Q: The target is UPF0102 protein SAMN05660895_0294 from Thermoflavifilum: MAVHHQTGKEGEMLARQYLEKLGFEILHQNWRDEHREIDIIARKDKLLVFVEVKTRRGYRGGWPEYAIHAKKEADLLTAAQHYLEENPFEGEVRFDVIAIVFDARQQPHVHHIPDALQ

The starting nanobody, numbered sequentially along its chain, is: QVQLQESGGGLVQPGGSLRLSCAASGSISNIYIMGWYRQVPGKERELVATISTEGETYFADSARGRFTISRGNAKNTVYLQMNNLKPEDTAVYYCWSLHRSSRWRVTWGQGTQVTVSS

The two are predicted to dock like this:
Amino acid sequence: MAVHHQTGKEGEMLARQYLEKLGFEILHQNWRDEHREIDIIARKDKLLVFVEVKTRRGYRGGWPEYAIHAKKEADLLTAAQHYLEENPFEGEVRFDVIAIVFDARQQPHVHHIPDALQ
Amino acid sequence: QVQLQESGGGLVQPGGSLRLSCAASGSISNIYIMGWYRQVPGKERELVATISTEGETYFADSARGRFTISRGNAKNTVYLQMNNLKPEDTAVYYCWSLHRSSRWRVTWGQGTQVTVSS
Repeated sequence: MAVHHQTGKEGEMLARQYLEKLGFEILHQNWRDEHREIDIIARKDKLLVFVEVKTRRGYRGGWPEYAIHAKKEADLLTAAQHYLEENPFEGEVRFDVIAIVFDARQQPHVHHIPDALQ
Repeated sequence: QVQLQESGGGLVQPGGSLRLSCAASGSISNIYIMGWYRQVPGKERELVATISTEGETYFADSARGRFTISRGNAKNTVYLQMNNLKPEDTAVYYCWSLHRSSRWRVTWGQGTQVTVSS
């Protein structure tokens, strides 16, 4: 059984549900571009959000990776550009991280980091 | 914020040429990419061409070979040179930008009409 694969799939489902509860419309999941896959693309009014979902078990090492690094930033901007070329939009664009951490009791904890692209 | 103003549209005969200009104002040093879309009434906007701050260009198939895109020295003006115009190029042409001040934002101009008719 592929525990890591199932954990990632479960994390993405939880992230989608979290965004829907906040009033976002889910436009795509696992959208592919030549340079990268975007886990979730969602919209709320005039806000378009490109979301990276991070899933893990346990809190060891704290929450170390919420920032998006400069090279990853360029890849995300390129993917967003390619999406926008095919899907016209006017408004705010944002790049978020949603971290899903399963505790020792297998309970998920959702941590949403809006505007994670610096 | 960035504001975009198009100019240079008009009526032209088939085979003719037009040069569209888009002047950006506001926080112009924060522009990541600019470009042009067009829209025929009753249809969705479609990409024509884009140019990044690094000078990388992209053209839709309908424009490739006939149109060129360039930017001014200060990178606050983008030009679309349209040659060998055809009746199917008739549309409202919108300038478009992806930029960041406090947030990433997509902004559109108000549009300029191009009509290709004998």

A: All structures and binding effects here are computational predictions, not measurements.

Q: In the first round, does R100L/S102G/W104F/V106T weaken or strengthen the binder's grip?

A: It greatly weakens the predicted grip, so the start remains our reference, the best design so far. Originally, binder Trp104 packs against target Leu77, Val93 and Phe95, and Val106 against target Leu84, Phe89 and Glu90. Binder Arg100 hydrogen-bonds to target Leu117's backbone, while Ser102 grazes target Asp115. The variant has no reliable pose, and no single mutation can be blamed.

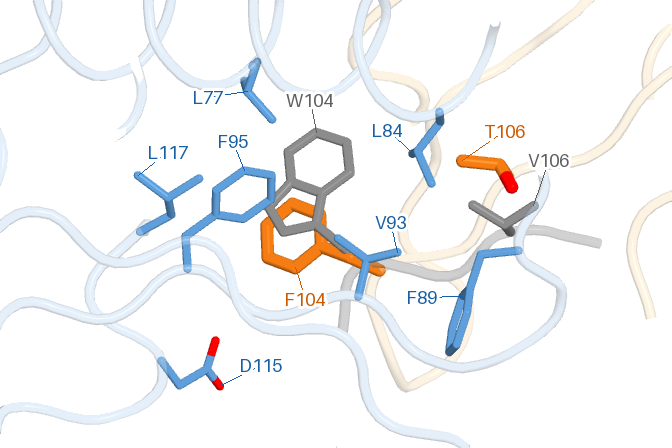
W104F and V106T, with old side chains gray, new ones orange, and target residues including Leu84 and Val93 blue. Each close-up shows one of several predicted models, with close polar atoms joined by dashes; a bond that most other predictions lack is treated as absent in the text.

Q: What verdict would you give R105A?

A: Unfavourable; predicted binding falls sharply. Binder Arg105 only brushes target Gly91, Glu92 and Val93, yet alanine leaves the pose uncertain. Those light contacts don't explain the loss.

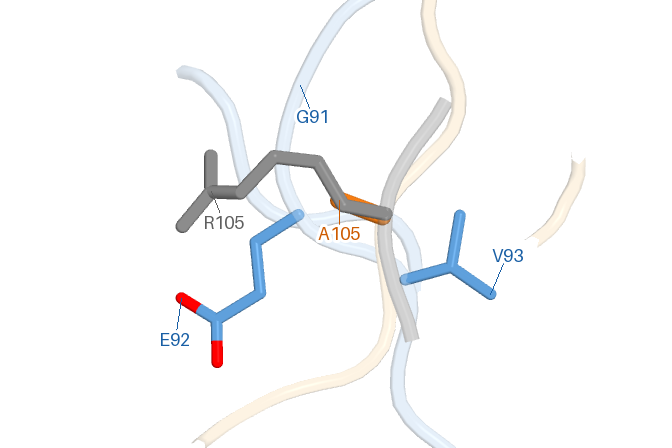
R105A beside target Gly91, Glu92 and Val93.

Q: So if I introduce I33L, does binding go down?

A: No, it is predicted to hold steady. Both isomers rest against target Gln81 from CDR1, and the reference keeps isoleucine.

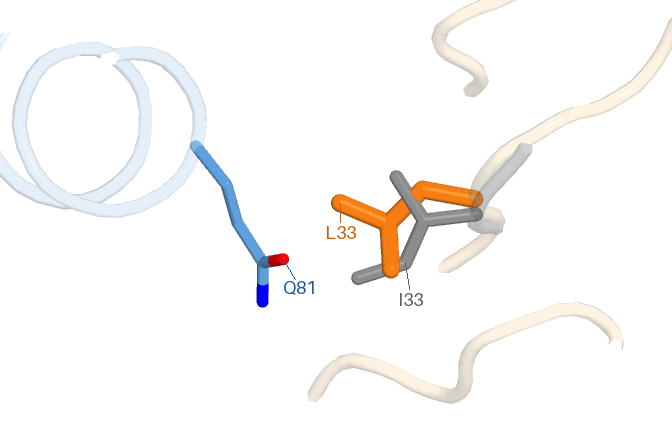
I33L beside target Gln81.

Q: Up, down or flat: how does R105N affect binding?

A: Down, in the prediction. Asparagine skims the same three target residues as arginine. Losing positive charge near target Glu92 may matter, though there was no salt bridge to break.

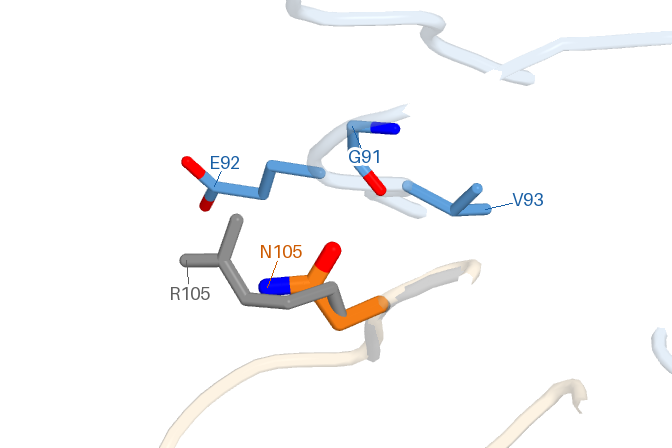
R105N near target Gly91, Glu92 and Val93.

Q: Does V106I leave the target bound more firmly than the reference does?

A: No, far less firmly as modelled, with no dependable pose. Binder Val106 makes a backbone hydrogen bond with target strand residue Gly91, so its side chain may be held too close to accommodate another carbon.

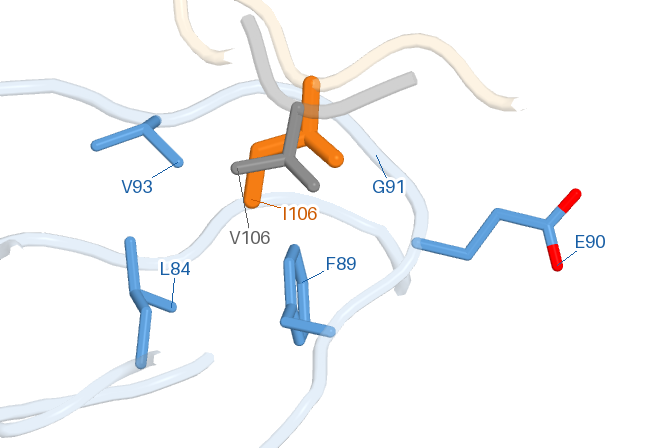
V106I among target Leu84, Phe89, Glu90 and Gly91.

Q: Is V106A a gain or a loss?

A: Seemingly neither; a predicted wash, so valine stays. Alanine keeps the bond to target Gly91 and packing on Phe89, but not on Leu84 or Glu90. Binder Trp108 loses its hydrogen bond to target Phe89, while binder Leu98 gains packing on target Val93, perhaps compensating.

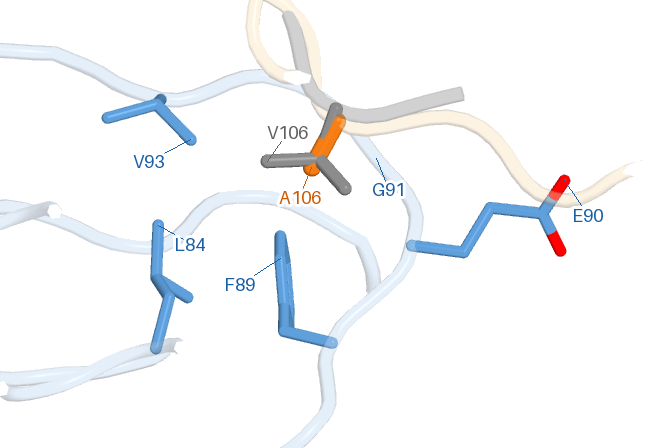
V106A among target Leu84, Phe89, Gly91 and Val93.

Q: Does Y32L weaken or strengthen the grip?

A: Neither; the modelled grip is essentially unchanged. Binder Tyr32 lies against target helix residue Leu77, whereas leucine only grazes it and Gln81. Packing on target Glu85 passes from binder Tyr37 to Thr50. The reference stands.

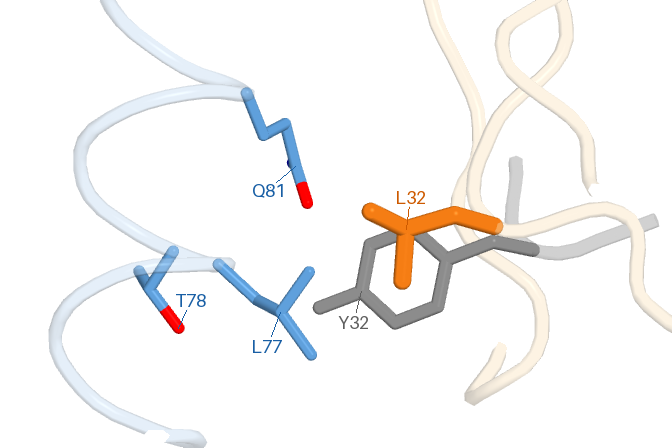
Y32L near target Leu77, Thr78 and Gln81.

Q: What is your verdict on W104N?

A: Very unfavourable; computed binding plunges and no convincing pose emerges. Small, polar asparagine probably cannot cover the hydrophobic patch of target Leu77, Val93 and Phe95 as tryptophan does.

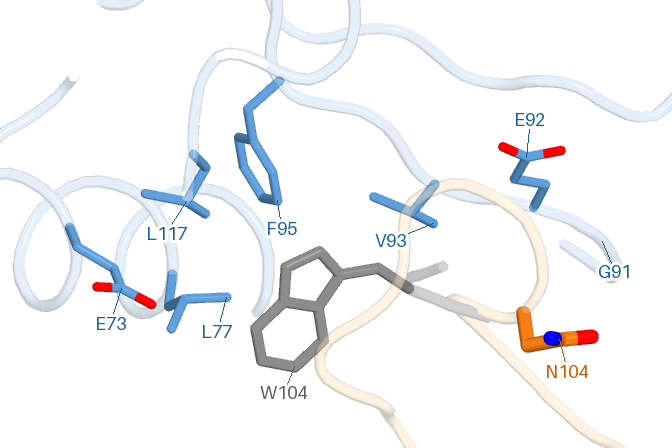
W104N overlaid on the earlier pose, near target Leu77, Val93 and Phe95.

Q: If I introduce Y32I/Y58L/R100Y/V106K, does binding go down?

A: Yes, predicted binding drops steeply, and the binder cannot be placed confidently. Binder Tyr58 only brushed target Glu85, but the other three positions held contacts including target Leu77, Leu117 and Phe89. Lysine may suit valine's largely hydrophobic site poorly, though this round cannot isolate that.

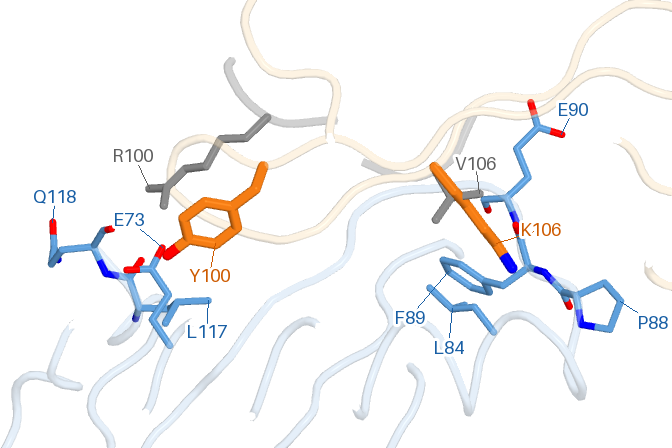
V106K and R100Y overlaid on the earlier pose, near target Leu84, Phe89 and Leu117.

Q: Up, down or flat for R105D?

A: Far down, by prediction, with the pose unresolved. Aspartate reverses the charge where arginine skirted target Glu92, so repulsion is plausible.

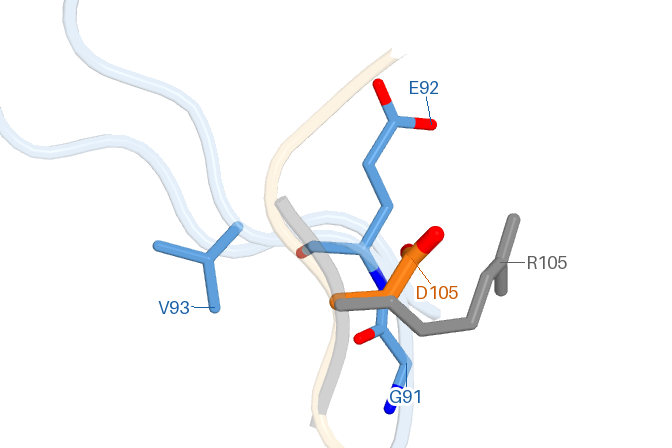
R105D overlaid on the earlier pose, beside target Gly91, Glu92 and Val93.

Q: Does Y32T/T50R/R100E/S102R hold the target more firmly?

A: No, less firmly in the model. Binder Thr50 scarcely reached target Gln81 and Glu85; arginine there forms a salt bridge with Glu85 and hydrogen-bonds to target His82. However, the other three mutated positions make no lasting contact, and binder Tyr37 leaves target Pro88. Those losses may outweigh the new bonds.

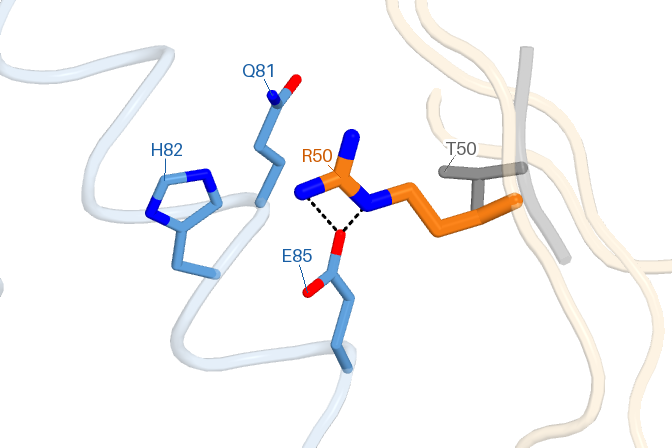
T50R beside target Gln81, His82 and Glu85.

Q: Is T50V a gain or a loss?

A: A large predicted loss, without a trustworthy pose. Valine replaces threonine's hydroxyl with a methyl beside polar target Gln81 and Glu85, but the faint original contacts don't explain so large an effect.

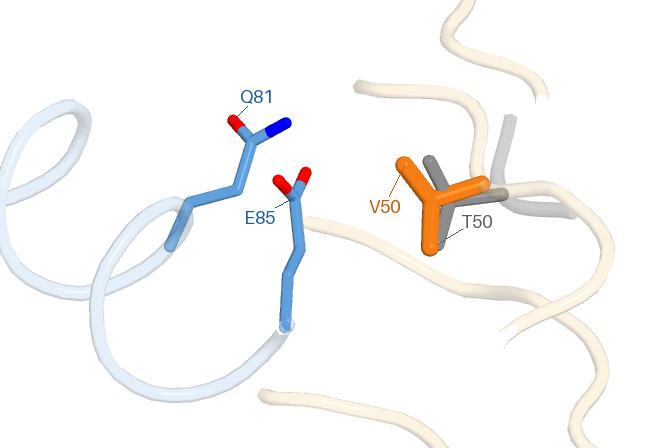
T50V near target Gln81 and Glu85.

Q: Does Y58R weaken or strengthen the grip?

A: It strengthens the predicted grip, and this variant becomes the reference. Where tyrosine in CDR2 hardly met target Glu85, arginine forms a salt bridge with it, and also packs against and hydrogen-bonds to target His82. A long, positive side chain seems to suit this helix face.

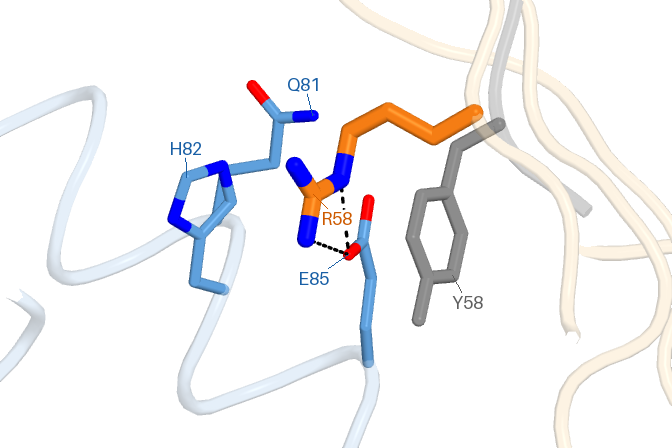
Y58R beside target Gln81, His82 and Glu85.

Q: What verdict would you give adding V106R?

A: Unfavourable; expected binding falls a long way, with no settled pose. As with isoleucine, the space by target Leu84 and Phe89 may be too tight, and arginine adds a charge to bury.

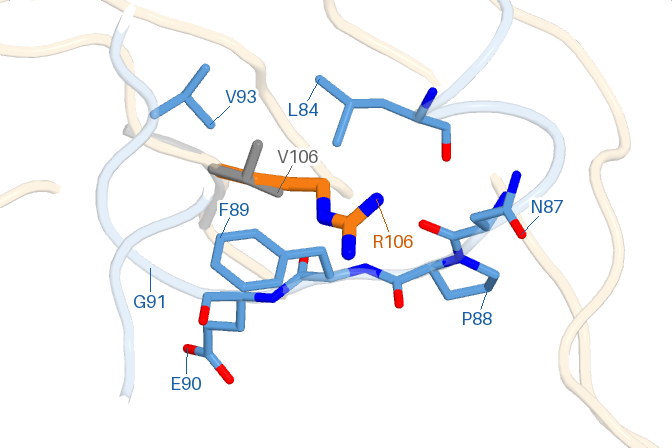
V106R overlaid on the earlier pose, among target Leu84, Phe89 and Glu90.

Q: If I introduce Y32W/R100G/R103M/V106L, does binding go down?

A: Yes, heavily in the prediction, and the new contacts are uncertain. The mutations remove binder Arg103's salt bridge to target Glu92 and Arg100's hydrogen bonds to target Leu117 and Gln118, while adding bulk near target Leu77 and Leu84. Any of these could contribute.

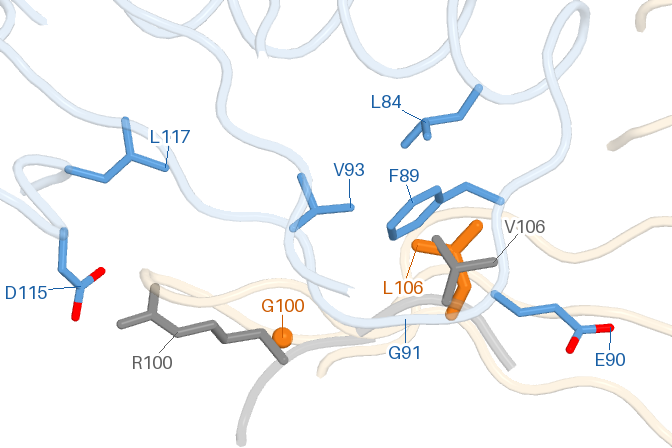
V106L and R100G with target Leu84, Phe89, Asp115 and Leu117.

Q: Up, down or flat for Y32S?

A: Flat, as computed, so tyrosine stays. Serine gives up most contact with target Leu77, while binder Leu98 settles against target Val93. The ring appears dispensable in this reference.

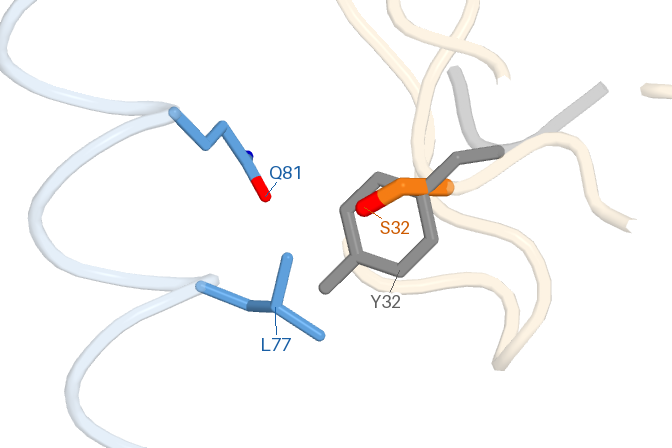
Y32S near target Leu77 and Gln81.

Q: Does R58S/R103A/W104I/V106W hold the target more firmly?

A: No, far less firmly by prediction, and no clear pose remains. Salt bridges to target Glu85 and Glu92 lose their arginines, and both hydrophobic side chains along the target's Gly91 to Val93 strand change size. The effects can't be separated.

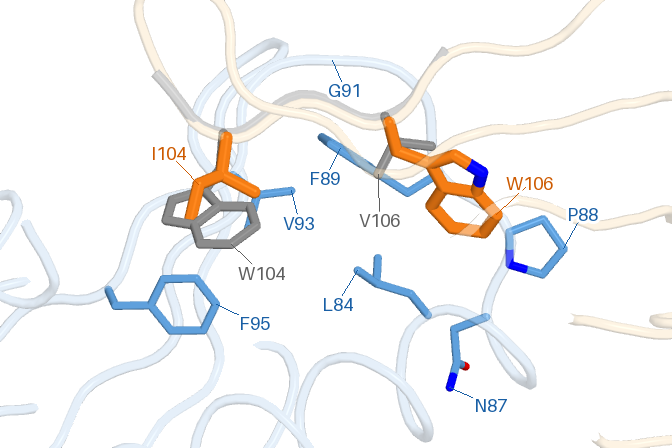
W104I and V106W overlaid on the earlier pose, near target Leu84, Phe89, Val93 and Phe95.

Q: Is I33G a gain or a loss?

A: A predicted gain, carried forward alongside Y58R. Glycine gives up most of isoleucine's contact with target Gln81, but binder Tyr32 now packs against and hydrogen-bonds to target Thr78. Binder Glu56 replaces Arg58 in hydrogen-bonding to target His82, and binder Tyr37 stops packing on target Glu85. Removing bulk may let CDR1 fit the helix better.

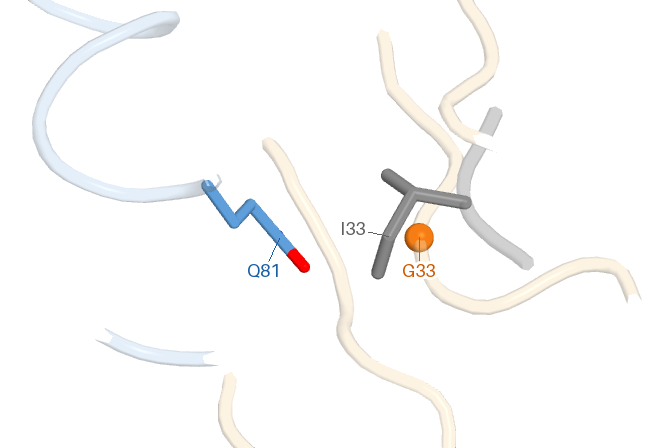
I33G beside target Gln81.

Q: Does N30I/S52T/W96Q/R105A weaken or strengthen the grip?

A: It strengthens the modelled grip, and all four mutations enter the reference. Binder position 30 still has no stable contact, and 52 still grazes target Gln81. Packing fades to light contact at binder 96, against target Gln81 and Leu84, and at 105, against target Gly91. Binder Tyr37 regains packing on target Glu85 but loses its bonds to the Leu84 and Glu85 backbone, and binder Glu56 loses its bond to target His82.

These contacts don't explain the gain, and no mutation can take the credit. R105A alone was very damaging in the starting design, so its effect seems to depend on context.

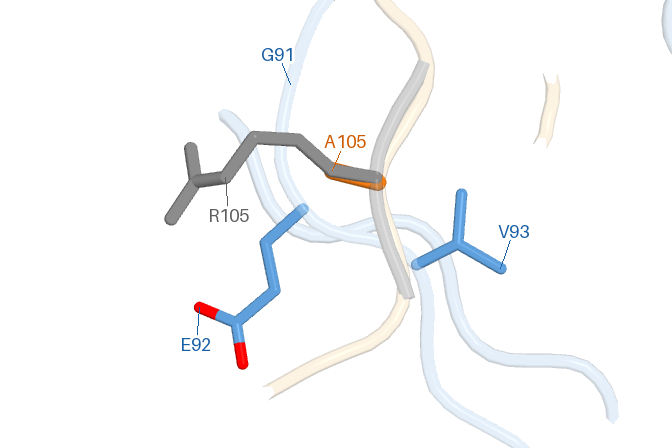
R105A near target Gly91, Glu92 and Val93.

Q: Which design is best overall?

A: The one carrying N30I/I33G/S52T/Y58R/W96Q/R105A, with a confidently modelled interface and far better predicted binding than the start: QVQLQESGGGLVQPGGSLRLSCAASGSISIIYGMGWYRQVPGKERELVATITTEGETRFADSARGRFTISRGNAKNTVYLQMNNLKPEDTAVYYCQSLHRSSRWAVTWGQGTQVTVSS

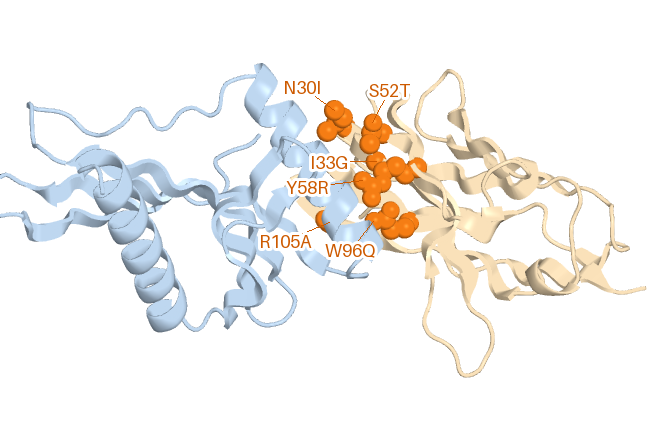
The final complex, with the target pale blue, the binder pale orange and side chains that differ from the start as orange spheres.

Q: What does this target want from a binder?

A: The predictions favor a CDR3 whose backbone pairs with target Gly91 and Val93. That goes with tryptophan at binder 104, covering target Leu77, Val93 and Phe95, and a small side chain, valine or alanine, at binder 106. Binder Leu98 and Trp108 extend the packing.

They also favor arginines facing acidic residues. In the best design, binder Arg58 pairs with target Asp33 and Glu85, binder Arg100 with target Asp115, and binder Arg103 with target Glu92, though only Arg58 was tested alone. Against the helix, glycine is preferred at binder 33; position 32 tolerated smaller residues before that glycine arrived.

The changes to avoid in the binder are extra bulk at 106, a small polar residue at 104 and valine at 50. Replacing Arg105 is risky despite its light contacts, since predicted binding fell whenever it was mutated alone.